Reading a Nanobody Interface Against a DsbA Family Protein

The target was a DsbA family protein from Fructilactobacillus, and the sequence shown may be only one domain of it. Proteins of this family are typically thiol-disulfide oxidoreductases. The binder was a nanobody, a single antibody domain that meets its target mainly through three loops, CDR1, CDR2 and CDR3. All structures and binding effects described here were predicted in silico; none was measured.

Target sequence: MFEVYLFVNPACLKCLNSEREVTKVTEKLNCKVCLRFIPFISLGSINEANLLHIDSYQMTIDYKAALYQGGKKGRQFLQLIQELTLVKKRNYNDELAYHAALAVNLDLDMFKEDRLSSMVKENVSSDQKLVQEMGITNHDSLVMFDCNSSEHGVLVEKINNSQLKELFSDVINRNSFYNLKKLPNLRVL

Starting nanobody: QVQLVETGGGLVQAGGSLRLSCAASGRYFSRNNIAWFRQAPGTEREFVALITRRGSTNYADSVKGRFVISRDNDKNMAYLQMNSLKSEDTAIYYCGASFTDFFFVLTKAERYNYWGQGTQVTVSS

The predicted pose of the binder on its target:
């Protein structure tokens, strides 16, 4: 069993594409993979989103609130609000958030409460400190753990689709991190 | 904004059983990952067991097969069933809560946002 953490900028179209590819690849594996999308919020990423009039912080808050109702539902919520804002060019506001919550079958009252809570703000802040402590400096970074054999994770920065397919092909064939040392952007955590 | 209270500690003979409870105040219990840690005199706080908000569990090697963690979100409760107790299980047991999505870090005490006051477990030979 493997755990996969993909670090994503909610306001980044490239990240939406990576999320889709990781989902496709991990669903086709013959071993169990637990997939998580972790927001990457940096001063640079916030400034980029603001220049595009995209409230990436509120999108992050709302994604975290959705995650309290399930990992799959949370990921579906994130991808839907990314599609609506980044592809369909709609403004991110409460109406769009509530539309997305209903579309992925969230409890709307719970979602409304959680997105306003100090708890979700604390969660976002705490997880961003951990992102910094782990030395993750870029979105499109991926961390993977083999839950059966390793106490340490492997970080791959700026992963692209071909590296993603190669990485998961190795995991299937060897049930290990054997060929990861061939990736130029790899380090052990 | 979560307050935790541990109960169920006490004195028990080796080979015996004990059930610890962690009661949470507040309305956000279901959003938390919950863990038990323990601390013996002269040692650092040691990971015992965790249950994520999605119900996945993990155990320290020293307690695997003897301890069972569970949760009841309707009652805002988490439990640690401790069986086949040994003298080395003697410690203060702490319930911790964390909101993190980084489940792989949950074996580390510094990743928990909220703690109870602890309950003493003493295993006599």
């Amino acid at each position: 069993m493997f755990e996969v953490y993909l670090f994503v900028n909610p306001a980044c179209l490239k990240c939406l594409n990576s999320e889709r590819e990781v989902t496709k690849v991990t669903e086709k594996l013959n071993c169990k993979v637990c997939l998580r999308f972790i927001p990457f919020i940096s001063l640079g990423s916030i400034n980029e989103a603001n220049l595009l009039h995209i409230d990436s912080y509120q999108m992050t808050i709302d994604y975290k609130a959705a995650l309290y109702q399930g990992g799959k539902k949370g990921r579906q919520f994130l991808q839907l609000i990314q599609e609506l804002t980044l592809v369909k060019k709609r403004n991110y506001n409460d109406e769009l958030a509530y539309h997305a919550a209903l579309a992925v079958n969230l409890d709307l009252d719970m979602f409304k409460e959680d997105r306003l809570s100090s708890m979700v703000k604390e969660n976002v802040s705490s997880d961003q400190k951990l992102v910094q402590e782990m030395g993750i400096t870029n979105h499109d970074s991926l961390v993977m753990f083999d839950c059966n054999s390793s106490e340490h994770g492997v970080l791959v920065e700026k992963i692209n689709n071909s590296q993603l397919k190669e990485l998961f092909s190795d995991v299937i064939n060897r049930n290990s991190f054997y060929n990861l040392k061939k990736l130029p952007n790899l380090r052990v955590l | 904004q979560v307050q935790l209270v541990e109960t169920g500690g006490g004195l028990v003979q080796a080979g015996g059983s004990l059930r610890l409870s962690c009661a949470a105040s507040g309305r956000y219990f279901s959003r938390n990952n919950i863990a038990w840690f323990r601390q013996a005199p002269g040692t650092e706080r040691e990971f015992v067991a965790l249950i994520t908000r999605r119900g996945s569990t993990n155990y320290a090697d020293s307690v695997k097969g003897r301890f069972v963690i569970s949760r009841d979100n309707d009652k805002n409760m988490a439990y640690l069933q401790m069986n086949s107790l040994k003298s080395e299980d003697t410690a203060i047991y702490y319930c911790g809560a964390s909101f993190t999505d980084f489940f792989f870090v949950l074996t580390k005490a510094e990743r928990y946002n909220y703690w109870g006051q602890g309950t003493q477990v003493t295993v006599s030979s």

Residues are numbered sequentially along each chain. In the starting model, CDR1 lay against target helices: the binder's Arg27 paired with target Glu113, and its Arg31 formed a salt bridge with target Asp114 while packing on Tyr68, Met110 and Met119. Arg53 in CDR2 packed on target Tyr68. The long CDR3 did most of the work. Its Phe102 filled a greasy pocket formed by target Phe7, Ile38, Leu130, Val131 and Met134, and Phe104 packed on Tyr5, Met134 and Phe145. Asp101 paired with target Lys64, Thr100 hydrogen-bonded to Asp127, and Arg111 formed a salt bridge with Glu133. Each mutant below was built from the running best and replaced it only if predicted to bind better.

The first mutant carried three CDR3 substitutions, Thr100→Asn, Asp101→Ser and Phe103→Tyr. Applied to this binder, they were predicted to be detrimental to binding the target, and the starting design remained the running best. Asp101 had held target Lys64 through a salt bridge; Ser101 kept only hydrogen bonds, to Lys64, Asn123 and Asp127. Asn100 bonded to target Ser126 instead of Asp127, and Tyr103 packed on Glu3 rather than Arg36. The lost charge pairing with Lys64 probably contributed.

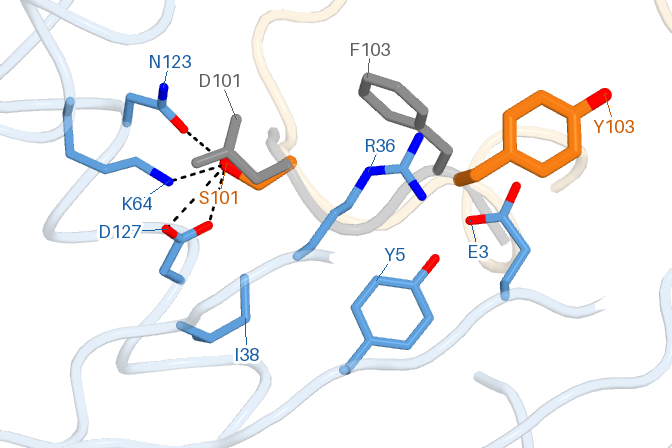
Asp101→Ser and Phe103→Tyr, with the old side chains in gray, the new ones in orange, and target residues including Glu3, Arg36, Lys64 and Asp127 in blue. Throughout, dashed lines are the polar contacts of just the one model drawn; a bond that most other predictions lack is treated as absent in the text.

The next mutant combined Thr100→His with Phe103→Trp, again in CDR3. With these, predicted binding to the target got worse, and neither was kept. Thr100 had hydrogen-bonded to target Asp127, whereas His100 packed on Ser126. Trp103 moved from target Arg36 to Glu3 but kept its backbone hydrogen bond to Tyr5. Losing the polar contact with Asp127 may have cost affinity.

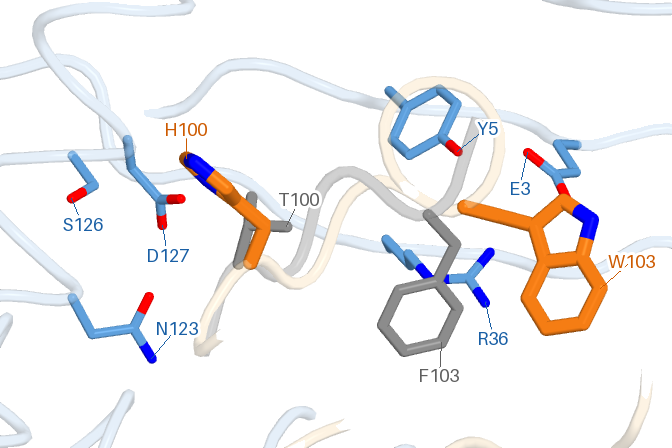
Phe103→Trp and Thr100→His, shown with target residues including Glu3, Arg36, Ser126 and Asp127.

Thr100→Asp, Asp101→Gly and Phe104→Met came next, all in CDR3. Against the target, they made for a worse binder by prediction, so the starting design still stood. The whole pose shifted. Asp100 formed salt bridges with target Arg36 and Lys64 but lay close to the like-charged Asp127. Gly101 made only slight contact with Tyr5 and Arg36, and Met104 gave up Tyr5 and Met134 for Glu3, Cys147 and Glu151. A likely weakness was that glycine has no side chain with which to replace Asp101's contacts.

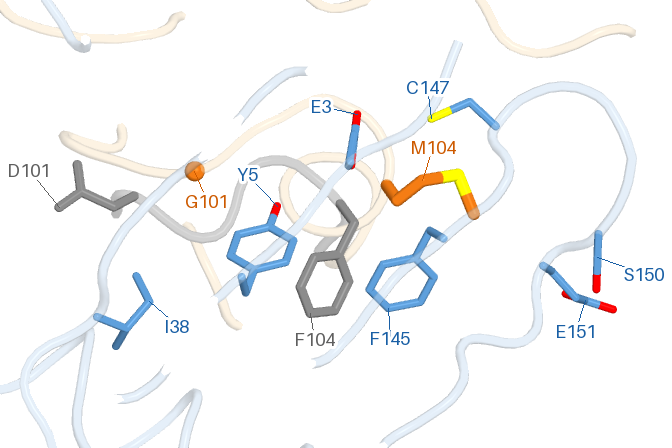
Phe104→Met and Asp101→Gly, shown with target residues including Glu3, Tyr5, Phe145 and Glu151.

Two substitutions near the end of CDR3 followed, Val105→Ser and Tyr114→Thr. Introduced into the binder, they gave a predicted affinity that was compromised, and they were dropped. Residue 105 only grazed target Leu130 before and after. Tyr114 had hydrogen-bonded to target Glu122, while Thr114 made no steady contact. Elsewhere, the binder's Tyr28 lost its packing on Met119. These small changes do not clearly explain the result.

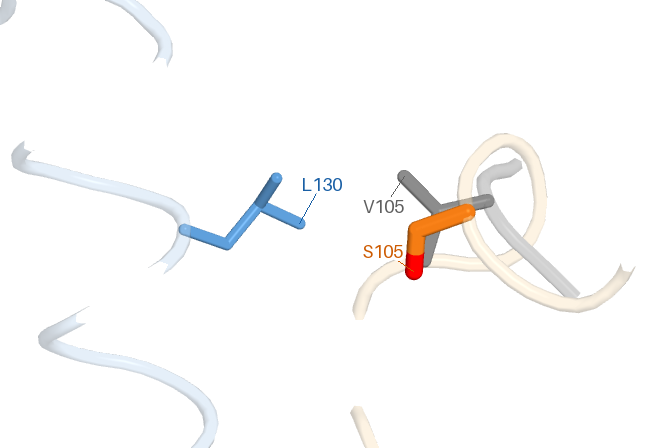
Val105→Ser, shown with target residue Leu130.

The following mutant paired Arg31→Tyr in CDR1 with Phe104→Ile in CDR3. Applied to the running best, the pair was predicted to disfavor binding, and it was not carried forward. Arg31 had bridged to target Asp114 and packed on Tyr68, Met110 and Met119; Tyr31 kept only Tyr68. Ile104 retained Phe145 but lost Tyr5 and Met134. The uncharged tyrosine could not replace the salt bridge with Asp114, a plausible cause.

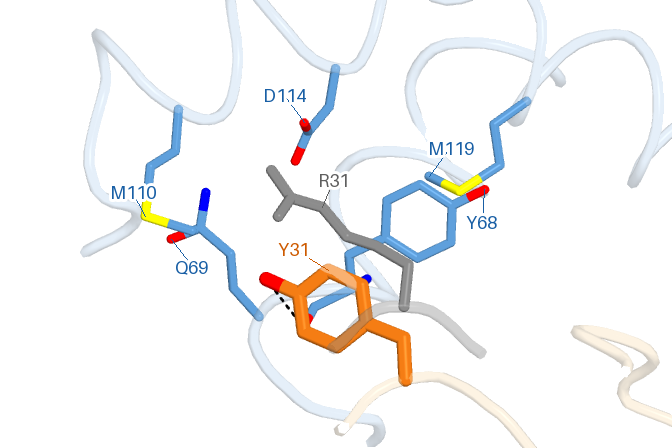
Arg31→Tyr, shown with target residues Tyr68, Gln69, Met110, Asp114 and Met119.

Attention then passed to CDR2, with Arg53→Tyr and Ser56→Glu. In silico, this pair should have raised affinity for the target, and the mutant became the running best. Tyr53 packed on target Tyr68, as Arg53 had. Ser56 had made no steady contact, but Glu56 formed a salt bridge with target Arg36. That new pairing of opposite charges is the likelier source of the gain, though the two substitutions were not separated.

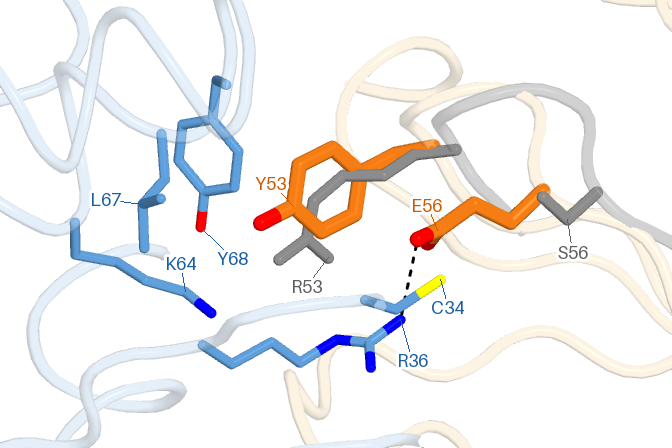
Arg53→Tyr and Ser56→Glu, shown with target residues Cys34, Arg36, Lys64, Leu67 and Tyr68.

On this background came Tyr53→Trp in CDR2, with Asp101→Thr and Lys108→Asn in CDR3. Applied to this binder, the three were predicted to be detrimental to binding the target, so Tyr53, Asp101 and Lys108 stayed. Trp53 packed on target Leu67 as well as Tyr68. Thr101 kept hydrogen bonds to Lys64 and Asp127 and added packing on Ile38, but lost the salt bridge with Lys64. Residue 108 had no steady contact in either form. The missing charge at 101 again seems the most plausible cost.

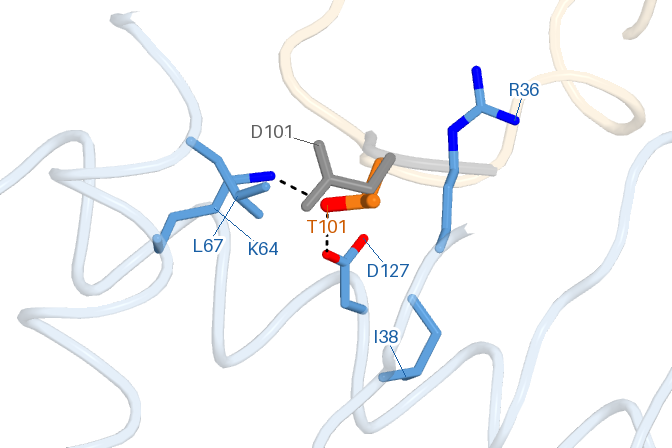
Asp101→Thr, shown with target residues Arg36, Ile38, Lys64, Leu67 and Asp127.

Another mutant carried Arg31→His in CDR1, with Thr100→Gln and Lys108→Tyr in CDR3. With these, predicted binding to the target got much worse, and the running best was unchanged. The pose shifted. His31 packed on target Tyr68 and hydrogen-bonded to its backbone, but the salt bridge from residue 31 to Asp114 was gone. Gln100 exchanged Asp127 for Ser126 and Leu130, and Tyr108 made no steady contact. Arg27 now paired with Asp114, which evidently did not compensate for losing Arg31.

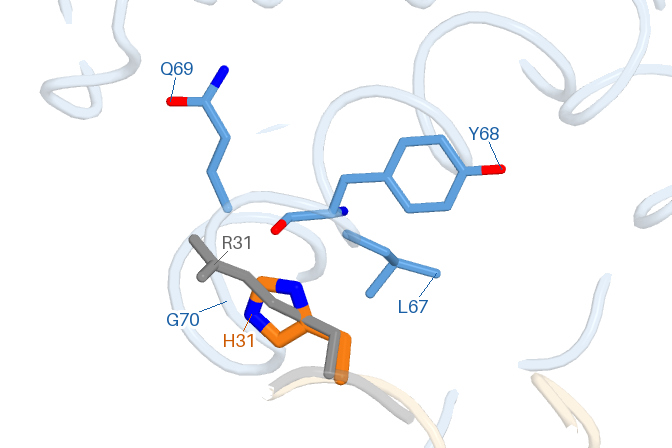
Arg31→His, with the old binder laid onto the new pose, shown with target residues Leu67, Tyr68, Gln69 and Gly70.

Three aromatic substitutions were then combined: Arg31→Phe in CDR1, Arg54→Tyr in CDR2 and Phe103→Tyr in CDR3. Against the target, they made for a far worse binder by prediction, and none was retained. Phe31 packed on target Tyr68 and Gln69 without the salt bridge to Asp114. Tyr54 gained contacts with Glu3, Cys34 and Arg36, while Tyr103 lost its packing on Arg36. The pose shifted, and Glu56 lost its salt bridge with Arg36. The loss of two charge pairings probably outweighed the added aromatic contacts.

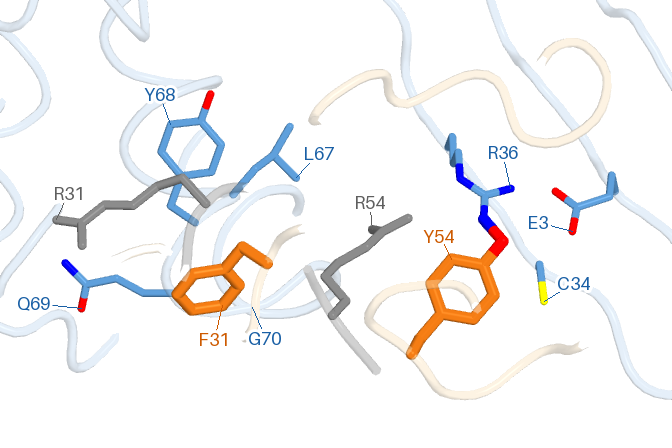
Arg31→Phe and Arg54→Tyr, shown with target residues including Glu3, Arg36, Tyr68 and Gln69.

Next came Tyr53→Arg in CDR2, with Phe99→Trp and Phe102→Ile in CDR3. Introduced into the binder, they gave a predicted affinity that was essentially conserved, so the running best was not replaced. Arg53 still packed on target Tyr68 but sat near the like-charged Lys64. Trp99 added Glu122 to its packing on Asn123. Ile102 kept Ile38, Leu130 and Met134 but lost Tyr5, Phe7 and Val131. Gains and losses may have offset one another.

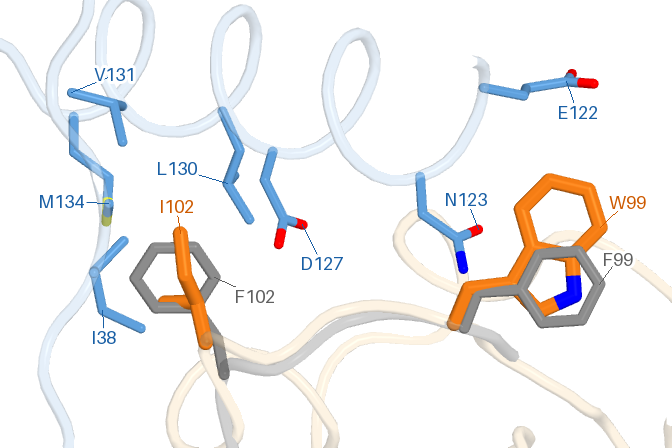
Phe102→Ile and Phe99→Trp, shown with target residues including Ile38, Glu122, Asn123, Leu130 and Met134.

A further mutant held Arg54→Gln in CDR2, with Phe102→Thr and Phe103→Ile in CDR3. Applied to the running best, the set was predicted to disfavor binding, and it was set aside. Gln54 kept its packing on target Gly71 and bonded to that residue's backbone. Ile103 exchanged Arg36 for Cys34 while still packing on Glu3. Thr102, however, reached only Tyr5 and Leu130. A small, polar threonine is a poor match for the greasy pocket that Phe102 had filled, which may account for much of the loss.

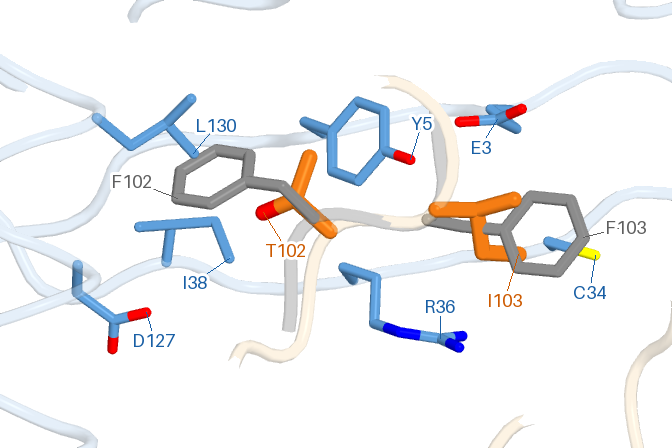
Phe102→Thr and Phe103→Ile, shown with target residues including Tyr5, Cys34, Ile38 and Leu130.

Phe99→Val, Phe104→Ile and Lys108→Arg followed, all in CDR3. In silico, they should have raised affinity for the target, and all three entered the running best. Val99 packed on target Met119, Glu122 and Asn123, where Phe99 had packed on Asn123 alone, and it added a backbone hydrogen bond to Asn123. Ile104 gave up Met134 but kept Tyr5 and Phe145 and gained a backbone hydrogen bond to Tyr5. Residue 108 made no steady contact. The compact hydrophobic side chains at 99 and 104 appear to have suited their surroundings, though their shares cannot be divided.

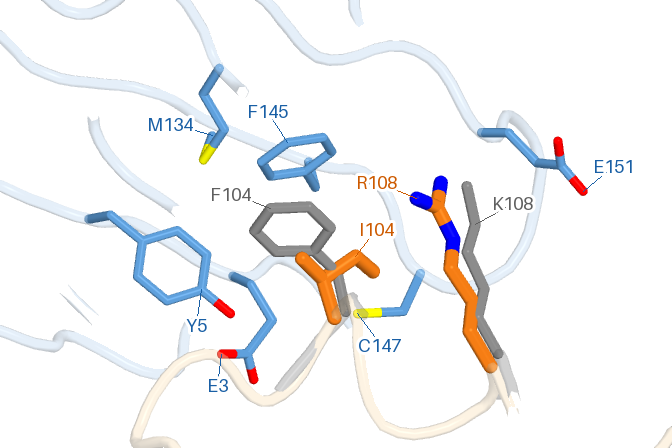
Phe104→Ile and Lys108→Arg, shown with target residues including Tyr5, Met134, Phe145 and Glu151.

The next mutant brought Asp101→Gly, Ile104→Thr and Tyr114→Phe to CDR3. Applied to this binder, they were predicted to be strongly detrimental to binding the target, and all were discarded. Gly101 lost the salt bridge with target Lys64 and the bonds to Asn123 and Asp127. Thr104 kept Phe145 but exchanged Tyr5 for hydrogen bonds to Glu3, and Phe114 packed on Met119. The pose shifted, and Arg31 lost Asp114. Removing the charged side chain at 101 was probably one cause among several.

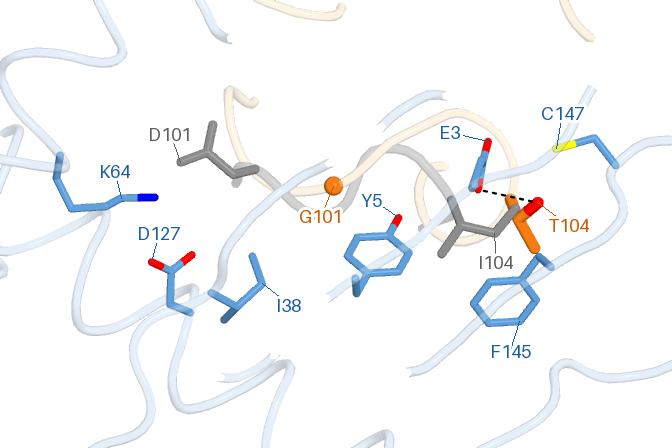
Ile104→Thr and Asp101→Gly, shown with target residues including Glu3, Tyr5, Lys64, Asp127 and Phe145.

Arg31→Lys in CDR1, Tyr53→Glu in CDR2 and Phe102→Trp in CDR3 were tried together. With these, predicted binding to the target got much worse, and the running best held. Lys31 packed on target Tyr68 and bonded to its backbone but did not keep the salt bridge with Asp114. Glu53 lost Tyr68 altogether, and Trp102 lost Asp127 and Val131. Positive charge alone at 31 was apparently not enough without the pairing to Asp114.

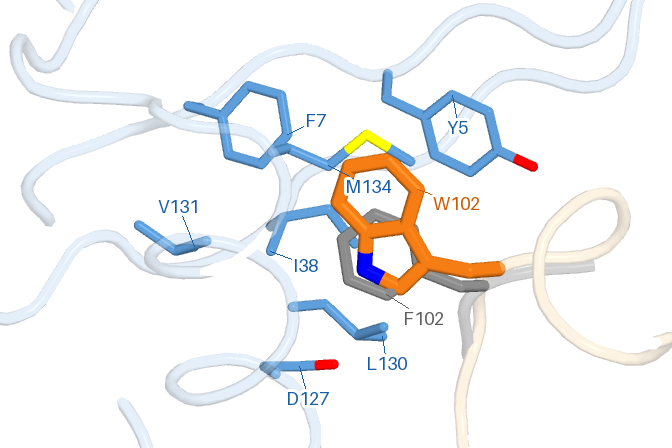
Phe102→Trp, shown with target residues including Tyr5, Phe7, Leu130, Val131 and Met134.

The last mutant combined Thr52→Asn and Gly55→Asp in CDR2 with Glu110→Lys in CDR3. Against the target, they made for a better binder by prediction, and all three were carried forward. Asn52 only brushed target Arg36, and neither Asp55 nor Lys110 made a steady contact. The contacts therefore do not explain the improvement.

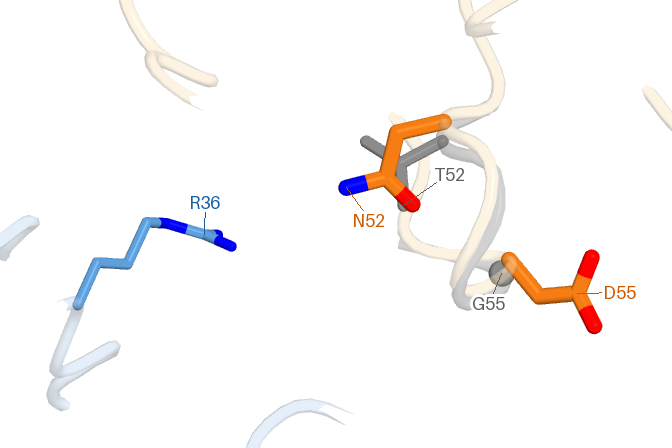
Thr52→Asn and Gly55→Asp, shown with target residue Arg36.

This mutant was the overall best, predicted to bind far better than the starting design.

Final nanobody: QVQLVETGGGLVQAGGSLRLSCAASGRYFSRNNIAWFRQAPGTEREFVALINYRDETNYADSVKGRFVISRDNDKNMAYLQMNSLKSEDTAIYYCGASVTDFFIVLTRAKRYNYWGQGTQVTVSS

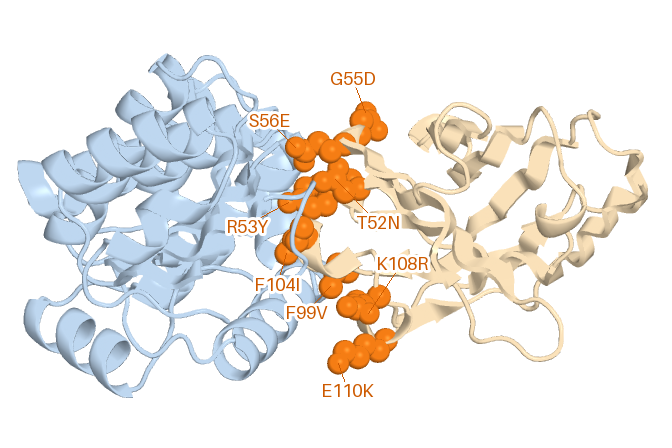
The whole final complex, with the target in pale blue, the binder in pale orange, and the side chains that differ from the start as orange spheres.

The predictions favor a binder that matches both the charges and the greasy pocket of this target. At position 31, arginine paired with target Asp114; tyrosine, histidine, phenylalanine and lysine all appeared in weaker mutants. At 101, aspartate facing Lys64 was likewise favored over serine, threonine and glycine. Glutamate at 56 offered a salt bridge to Arg36. Threonine at 100 is best left alone, since every replacement came in a weaker mutant.

Position 102 wants a large hydrophobic side chain: phenylalanine served best, isoleucine was tolerated in a neutral combination, and threonine and tryptophan came with losses. Valine at 99 and isoleucine at 104 accompanied a gain, although isoleucine at 104 had also appeared in a weaker mutant beside the loss of Arg31. Phenylalanine at 103 outlasted tyrosine, tryptophan and isoleucine. At 53, tyrosine packing on Tyr68 was favored, arginine was tolerated, and glutamate lost the contact.

What to avoid, then, is removing charge at 31 or 101, or placing a small polar residue in the pocket at 102. Because substitutions were always tested in groups, these lessons remain inferences about single positions, and the benefit of Asn52, Asp55 and Lys110 remains unexplained.